The binding site on the ribonuclease VapC from Nitrobacteraceae posed a mixed chemical problem. Its helices and loops set hydrophobic side chains among many acidic and a few basic ones, so an antibody Fv had to cover nonpolar surface without leaving buried charges unpaired.

Target sequence: MIVMDASAALAMFLDEREHLANDELFESLADQQFVVPAHWHAEIGNALTTNVRRGRLTPDKLEYALHNLKILEVITQSPPEFDDIAVAVRRALDSGLTYYDELYVRLAEFRNLPLFTFDGQMRKAARQRGVEILPG

Starting Fv: VH: EVTLKESGPALVKPTQTLTLTCTFSGFSLINGLSYIGWIRQPPGKALEWLANIWSNDDKYYNPSLKNRLTISKDTSKNQVVLTMTNMDPVDTATYYCARGIRSSLRVWGQGTMVTVSS VL: DIQMTQSPSSLSASVGDRVTITCLASEDINDDLAWYQQKPGKAPKLLIYAASNLRSGVPSRFSGSGSGTDYTLTISSLQPEDFATYYCQQNGFNIFTFGGGTKVEIK

Predicted structure:
Amino acid sequence: MIVMDASAALAMFLDEREHLANDELFESLADQQFVVPAHWHAEIGNALTTNVRRGRLTPDKLEYALHNLKILEVITQSPPEFDDIAVAVRRALDSGLTYYDELYVRLAEFRNLPLFTFDGQMRKAARQRGVEILPG
Amino acid sequence: EVTLKESGPALVKPTQTLTLTCTFSGFSLINGLSYIGWIRQPPGKALEWLANIWSNDDKYYNPSLKNRLTISKDTSKNQVVLTMTNMDPVDTATYYCARGIRSSLRVWGQGTMVTVSS
Amino acid sequence: DIQMTQSPSSLSASVGDRVTITCLASEDINDDLAWYQQKPGKAPKLLIYAASNLRSGVPSRFSGSGSGTDYTLTISSLQPEDFATYYCQQNGFNIFTFGGGTKVEIK
């Protein structure tokens, strides 16, 4: 099982040339179950909407992206309880992360799972907290 | 280690239905990043793609053969089954299954020879 | 359906020769092209994906090039183990087409 960062999933499916060049990366992921925080779907929806509005994603390619993101068949972690928010806010501030990015690192840490991300700040925070990072 | 093995009859009579099973190990069809494909090769001739099946049950067939082909999967047994109806001597070939990732067929079975004759 | 025309259908070469094999697609395939090697009695083996990307473990003497409709596999210095049949394959996202193959034989 792997924690899948929404921005990493989007990067893999929104650039046609990148998806072709990443066959070996996709081979490494093909045997994995993906776990995501409860806000993952909202993040995906917001990013796709923004990319269409800014002309980075045509409406036709939106349907392709939605199909490819659906086929990941992610397992969604239950939403956090209110008392968890205070801890996550403090950890995000200490790590220099947004609250949304902190929830990925926390999920990976809590469940002792690797975190898949290209984001440099998440990778730094994950290393400091003993979370395995992919791609390596 | 990823492996695939084709099984089925070595001899089929004309007009009969061929059923081939691909049994695979070292992976499961648990997300839609990979698929199983079937490819055949008549003796001394080129490779011909037959069908693909994805983990989400999406299925794609060679347009020239689509009326004769059915592909299905049993994920509990790590098996994919290809059925080809109305066999003819021209369908004599080695049949392969392979695991594909995105645009390429990355691991192939050893193949099984199927002869169609009276 | 996209048609793939592979040439030559066969060639004879000596160890150390530079070998070039071409595939022409009937329309632009946007680098969606793979190359396979097949030895007699064996299953095909992937060499190159996405027109130019070498599969891990494949010797560096193999290279792929081209764009649009015209694609090339090159073996820079032919070795004894490279005598085989080579196939190109396009993937139009769900419909695969193989070229006719190129048999590389010892001279």

All structures were computed, and each outcome describes a predicted shift in binding rather than a measurement. Binder residues carry H: or L: for the heavy or light chain, target residues have no prefix, and numbering is sequential along each chain. Each mutant was made from and compared with the reference, the best design up to that point.

## Mutant 1

H:S28→D, in CDR-H1, ranked about level with the reference. The serine had only grazed A30 and D31, and the aspartate grazed D31 alone. The position was probably too peripheral for the added charge to matter, and the swap was not kept.

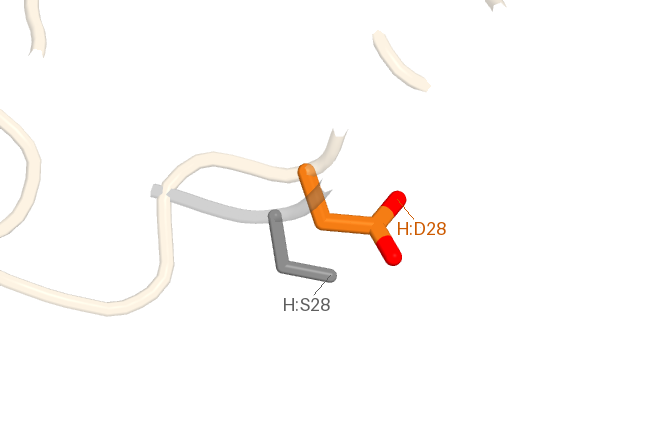
H:S28→D, with the old side chain gray and the new one orange; target residues, blue in close-ups, are too distant to appear here. The close-ups each come from a single predicted structure, whose polar contacts are dashed; the discussion ignores those that don't recur across predictions.

## Mutant 2

The combination of H:D58→K, H:R102→P and L:D32→S ranked far lower. In the reference, H:R102 of CDR-H3 lay against F26, H:D58 skimmed H67, and L:D32 had no stable contact. The mutant could not be placed reliably on the target. Proline may have removed the F26 packing and distorted the loop, but its effect was not isolated.

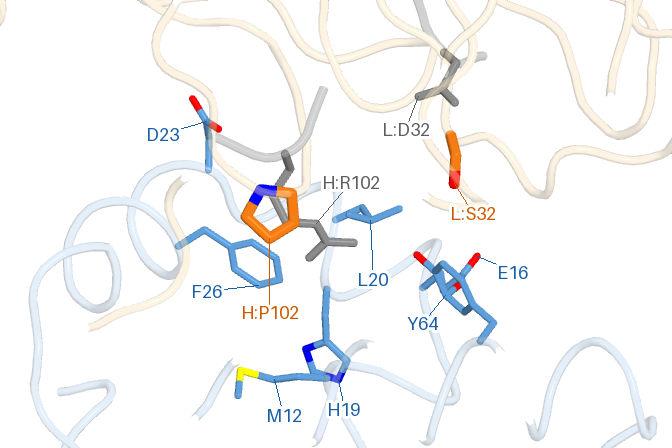
H:R102→P and L:D32→S, with target residues including E16, D23, F26 and Y64.

## Mutant 3

With H:I30→P, H:G32→H and H:S55→N, the Fv ranked far lower. In CDR-H1, H:I30 had rested on D31 and Q33, while H:G32 shared a backbone hydrogen bond with I71. H:S55 of CDR-H2 had only brushed E73. No dependable binding mode emerged. Adding proline and removing glycine both restrict a backbone, so CDR-H1 may have lost its fit, although no single swap could be blamed.

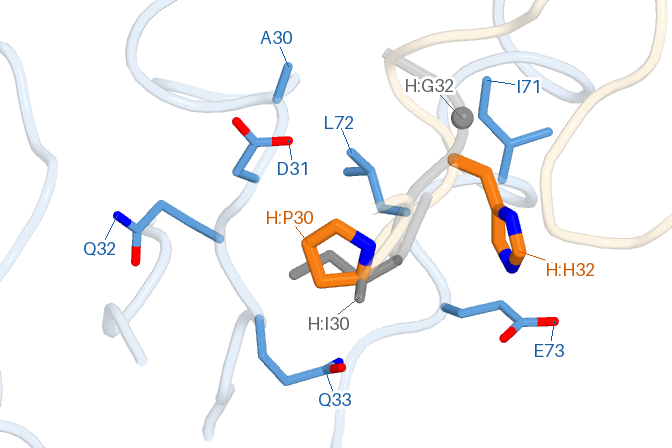
H:I30→P and H:G32→H beside target D31, Q33, I71 and E73.

## Mutant 4

H:S104→K left the rank essentially unchanged and was not retained. The CDR-H3 serine had hydrogen-bonded to D23, whereas the lysine found no lasting partner. That bond appeared dispensable, and a positive charge near an acid did not guarantee a salt bridge.

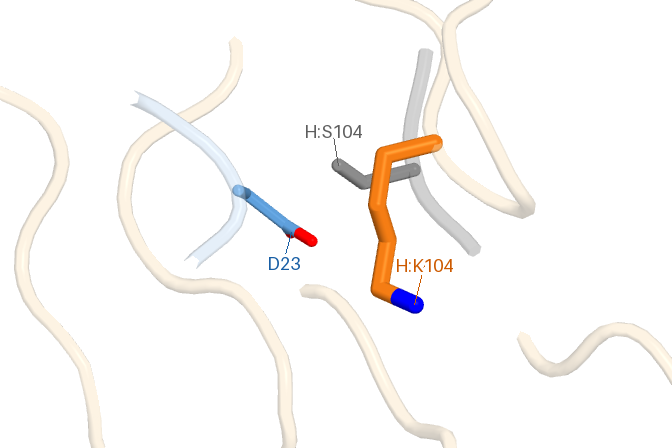
H:S104→K next to target D23.

## Mutant 5

L:F93→Y, in CDR-L3, ranked about the same, so the reference stood. The phenylalanine had packed against Y64, and the tyrosine made only glancing contact with D60 and Y64. Neither the added hydroxyl nor the looser packing seemed to count for much.

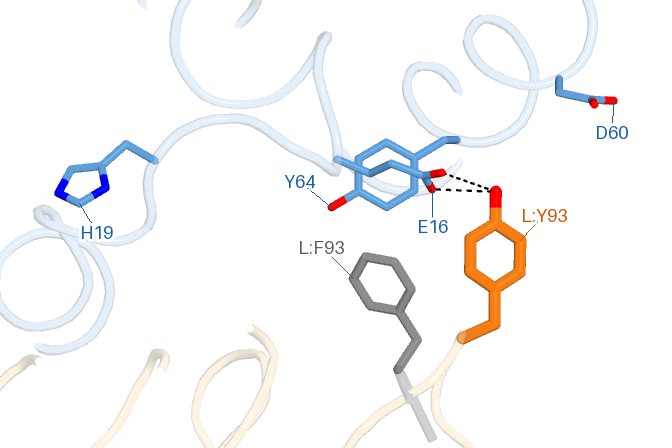
L:F93→Y with target E16, H19, D60 and Y64.

## Mutant 6

Together, H:G32→V, H:S103→K and L:S56→K ranked lower. The backbones of H:G32 and L:S56 had hydrogen-bonded to I71 and E24, respectively, and H:S103 had no regular partner. The mutant's placement was uncertain. As in mutant 3, a side chain at H:G32 may have crowded the loop or disfavored its shape, but this position was never changed alone.

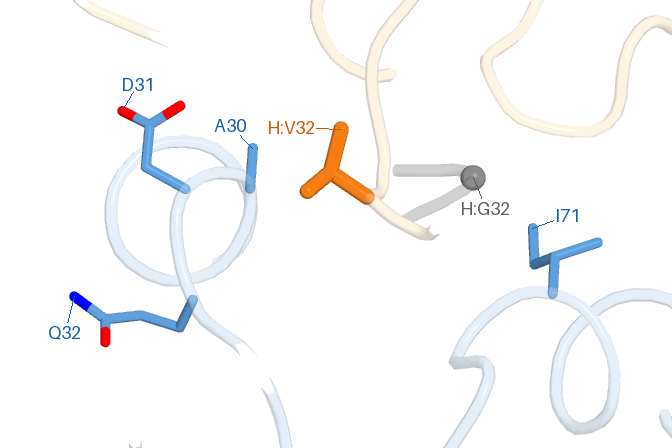
H:G32→V, with the mutant overlaid on the reference pose, near target A30, D31, Q32 and I71.

## Mutant 7

The mutant carrying H:S34→M, H:I101→N and H:R102→K ranked lower. H:I101 and H:R102 had both leaned on F26, the isoleucine also reaching E27, while H:S34 lay at the edge of A30. The new complex was too uncertain to assign contacts. A polar asparagine would plausibly cover F26 less well than isoleucine, though the other swaps may have contributed.

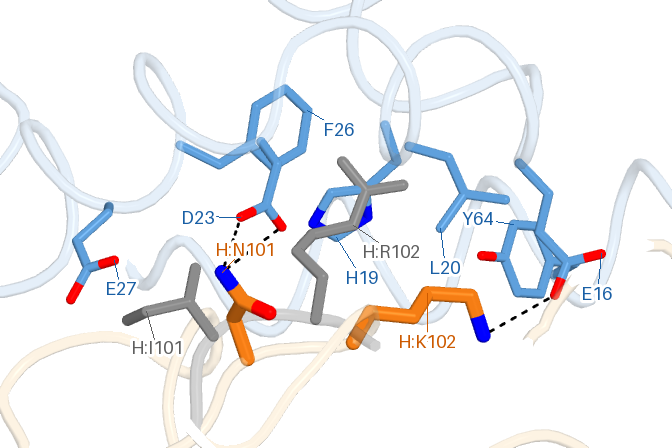
H:R102→K and H:I101→N among target residues including E16, D23, F26 and E27.

## Mutant 8

H:I30→L ranked on a par with the reference and was set aside. Leucine preserved the packing against D31 but not Q33, suggesting that this CDR-H1 position tolerated either aliphatic shape.

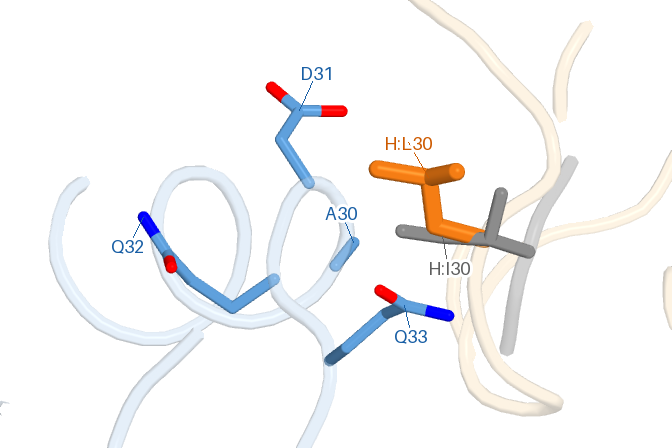
H:I30→L alongside target A30, D31, Q32 and Q33.

## Mutant 9

H:I101→F ranked lower. The phenylalanine kept this CDR-H3 position's contacts with F26 and E27 and added A30, but H:I30 lost its packing against D31. The larger ring may have displaced neighboring CDR-H1, so that extra local contact came at the expense of overall fit.

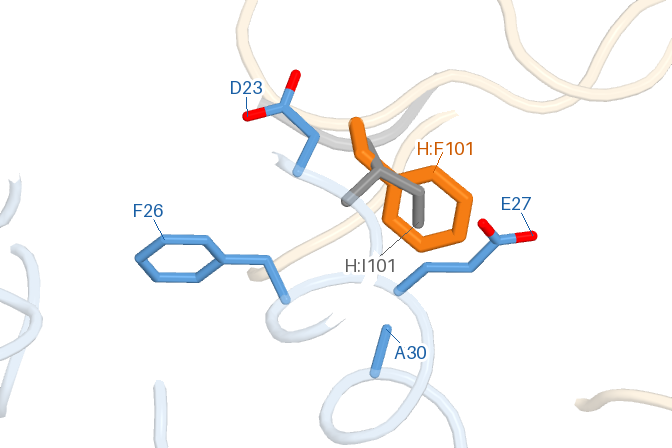
H:I101→F with target D23, F26, E27 and A30.

## Mutant 10

With L:R55→D in CDR-L2, the design ranked lower. The arginine had formed a salt bridge with E27, whereas the aspartate sat near the like charge of E24. Exchanging attraction for repulsion along this acidic helix was the likely cause, and a new backbone hydrogen bond from H:S28 to D31 did not make up for it.

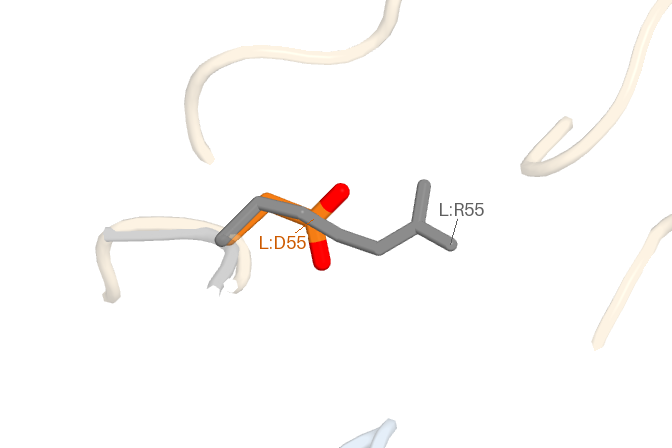
L:R55→D, with the old binder overlaid on the new pose and no target residue near enough to draw.

## Mutant 11

H:W54→F, in CDR-H2, ranked far higher and became the reference. Neither ring made stable contact with the target, and L:F93 lost its packing against Y64, so the contacts did not explain the gain. One possibility was that the smaller ring let the surrounding loops settle more comfortably.

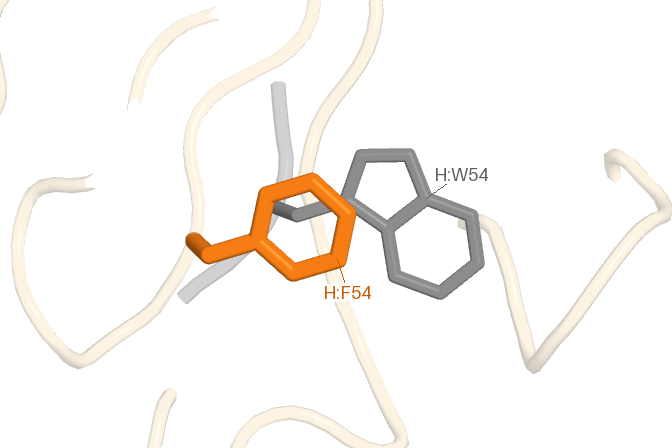
H:W54→F, with no target residue within drawing range.

## Mutant 12

On the new reference, L:N94→G ranked about the same and was not carried forward. The CDR-L3 asparagine's hydrogen bond to H67 disappeared, and the glycine made no lasting contact. Meanwhile, L:F93 regained Y64 and H:N31 lost its packing against L72. These changes may have been minor or may have canceled out.

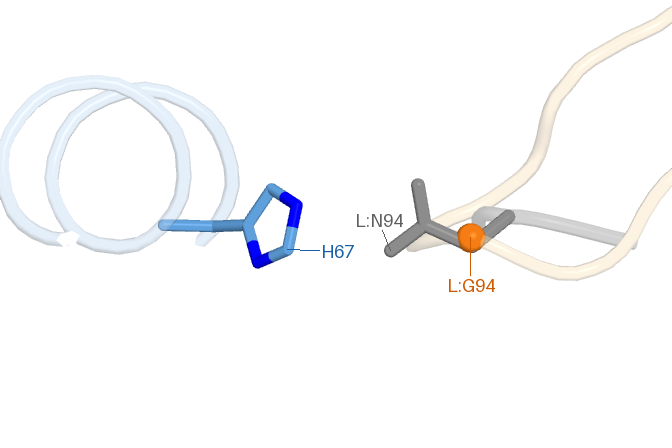
L:N94→G near target H67.

## Mutant 13

Combining H:D58→E, H:R106→D and L:D32→A gave a mutant that ranked lower. H:R106 of CDR-H3 had formed salt bridges with D23 and E27, and the aspartate engaged neither. The other swaps turned marginal contacts into closer ones, with H:E58 pairing with K70 and L:A32 packing against Y64.

Elsewhere, H:F54 met I71, and backbone hydrogen bonds joined H:S28 to D31 and H:N31 to E73. H:N31 lost its packing against A30 and L72, and H:G32 its bond to I71. Charge reversal beside the acidic helix was the most plausible cost, as in mutant 10, but it was not tested alone.

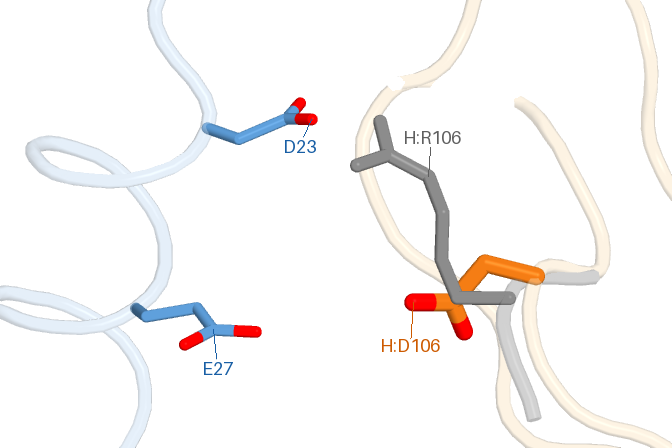
H:R106→D with target D23 and E27.

## Mutant 14

H:D58→E alone ranked level with the reference, which stayed in place. The longer CDR-H2 side chain turned a faint contact with K70 into a salt bridge. The L:G66 backbone also gained a hydrogen bond to R17, while H:N31 lost contact with L72. The new ion pair may have done little more than repay the cost of shedding water. This result pointed to the other swaps as the source of the decline in mutant 13.

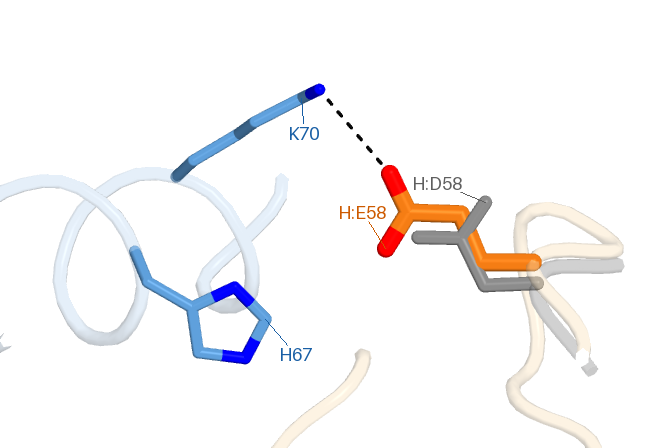
H:D58→E beside target H67 and K70.

## Mutant 15

H:S28→L, H:D58→E and H:R99→N together ranked higher, and all three were carried forward. Where H:S28 had lacked a stable contact, H:L28 hydrogen-bonded to D31 through its backbone. H:E58 packed against K70 and formed a salt bridge with it, while H:N99 gave up the arginine's salt bridge to D31.

H:F54 gained packing against I71, and H:Y60 against H67. H:N31 lost contact with L72 but acquired a backbone bond with E73, as H:G32 lost its bonds to I71 and E73. Since H:D58→E had been neutral alone, the gain probably involved one or both of the other swaps, perhaps through a reseating of the heavy-chain loops.

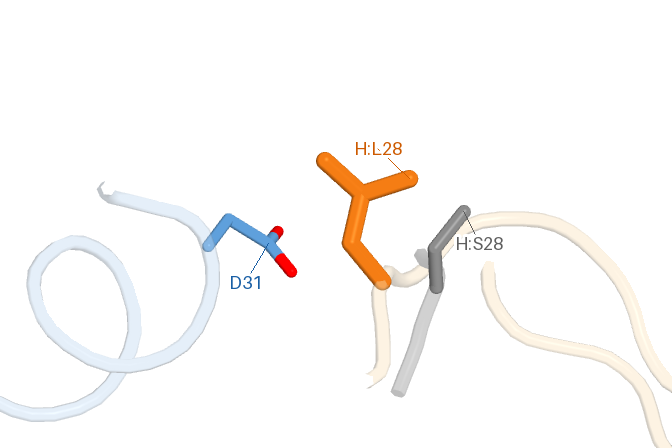
H:S28→L next to target D31.

## Mutant 16

H:N31→Q ranked far lower. The CDR-H1 asparagine had hydrogen-bonded to the backbone of L29 and Q32, packed against A30 and F34, and paired its own backbone with that of E73. With glutamine, no reliable bound arrangement was found. The amide was preserved but sat one methylene farther out, which probably spoiled its fit to the relatively fixed target backbone.

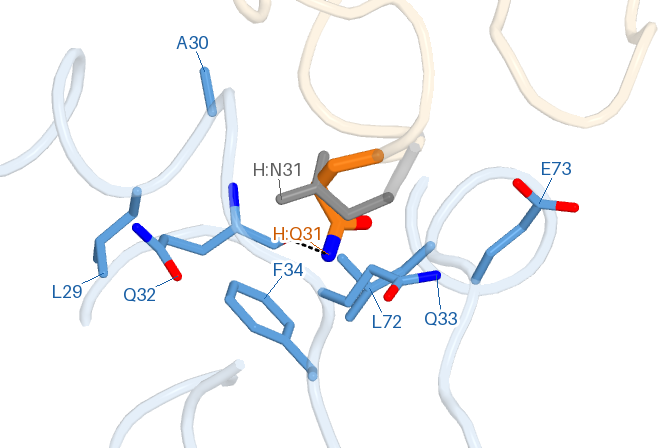
H:N31→Q among target residues including L29, A30, Q32, F34 and E73.

## Mutant 17

L:G92→Y, in CDR-L3, ranked higher and was kept. The glycine had made no persistent contact, whereas the tyrosine packed against Y64. In the heavy chain, H:N56 also came to rest on I71. The added ring probably helped by covering aromatic surface that glycine could not reach.

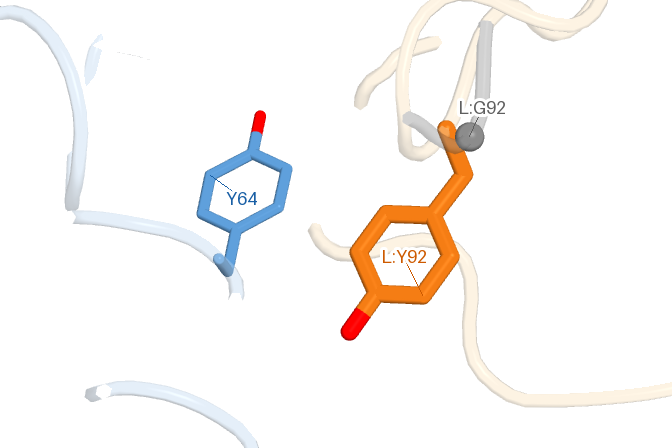
L:G92→Y with target Y64.

## The final design

Mutant 17 was the best design overall and ranked far higher than the start, with a confidently predicted interface. It carried H:S28→L, H:W54→F, H:D58→E, H:R99→N and L:G92→Y.

Final Fv: VH: EVTLKESGPALVKPTQTLTLTCTFSGFLLINGLSYIGWIRQPPGKALEWLANIFSNDEKYYNPSLKNRLTISKDTSKNQVVLTMTNMDPVDTATYYCANGIRSSLRVWGQGTMVTVSS VL: DIQMTQSPSSLSASVGDRVTITCLASEDINDDLAWYQQKPGKAPKLLIYAASNLRSGVPSRFSGSGSGTDYTLTISSLQPEDFATYYCQQNYFNIFTFGGGTKVEIK

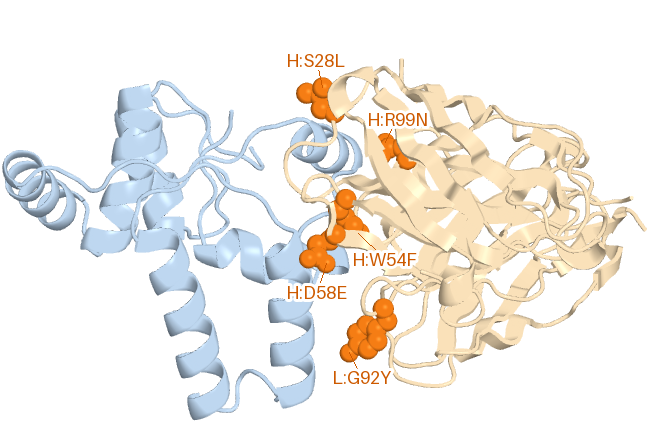
The whole final complex, with the target pale blue, the binder pale orange and the side chains that differ from the start as orange spheres.

## What the predictions favored

At the hydrophobic patch, the predictions favored a close steric fit. H:N31 supplied a short amide to the backbone of L29 and Q32, and H:I101 suited F26 and E27 better than a larger aromatic did. H:L33, which was never varied, covered M12, F13, L29, A30 and F34. H:R102 lay against F13 and F26 while pairing with E16.

Along the acidic helix, the favored designs kept arginine at L:R55, facing E27, and at H:R106, facing D23 and E27. On the helix bearing Y64 and I71, the predictions preferred tyrosine to glycine at L:92 and, by a large margin, phenylalanine to tryptophan at H:54. H:L28, H:E58 and H:N99 were supported only as a set.

The changes to avoid were a longer amide at H:31, an aromatic ring at H:101, and acids facing D23, E24 and E27. Prolines in the contacting heavy-chain loops and side chains at H:G32 were also suspect, though only from combined swaps. An added contact or salt bridge did not by itself ensure better predicted binding.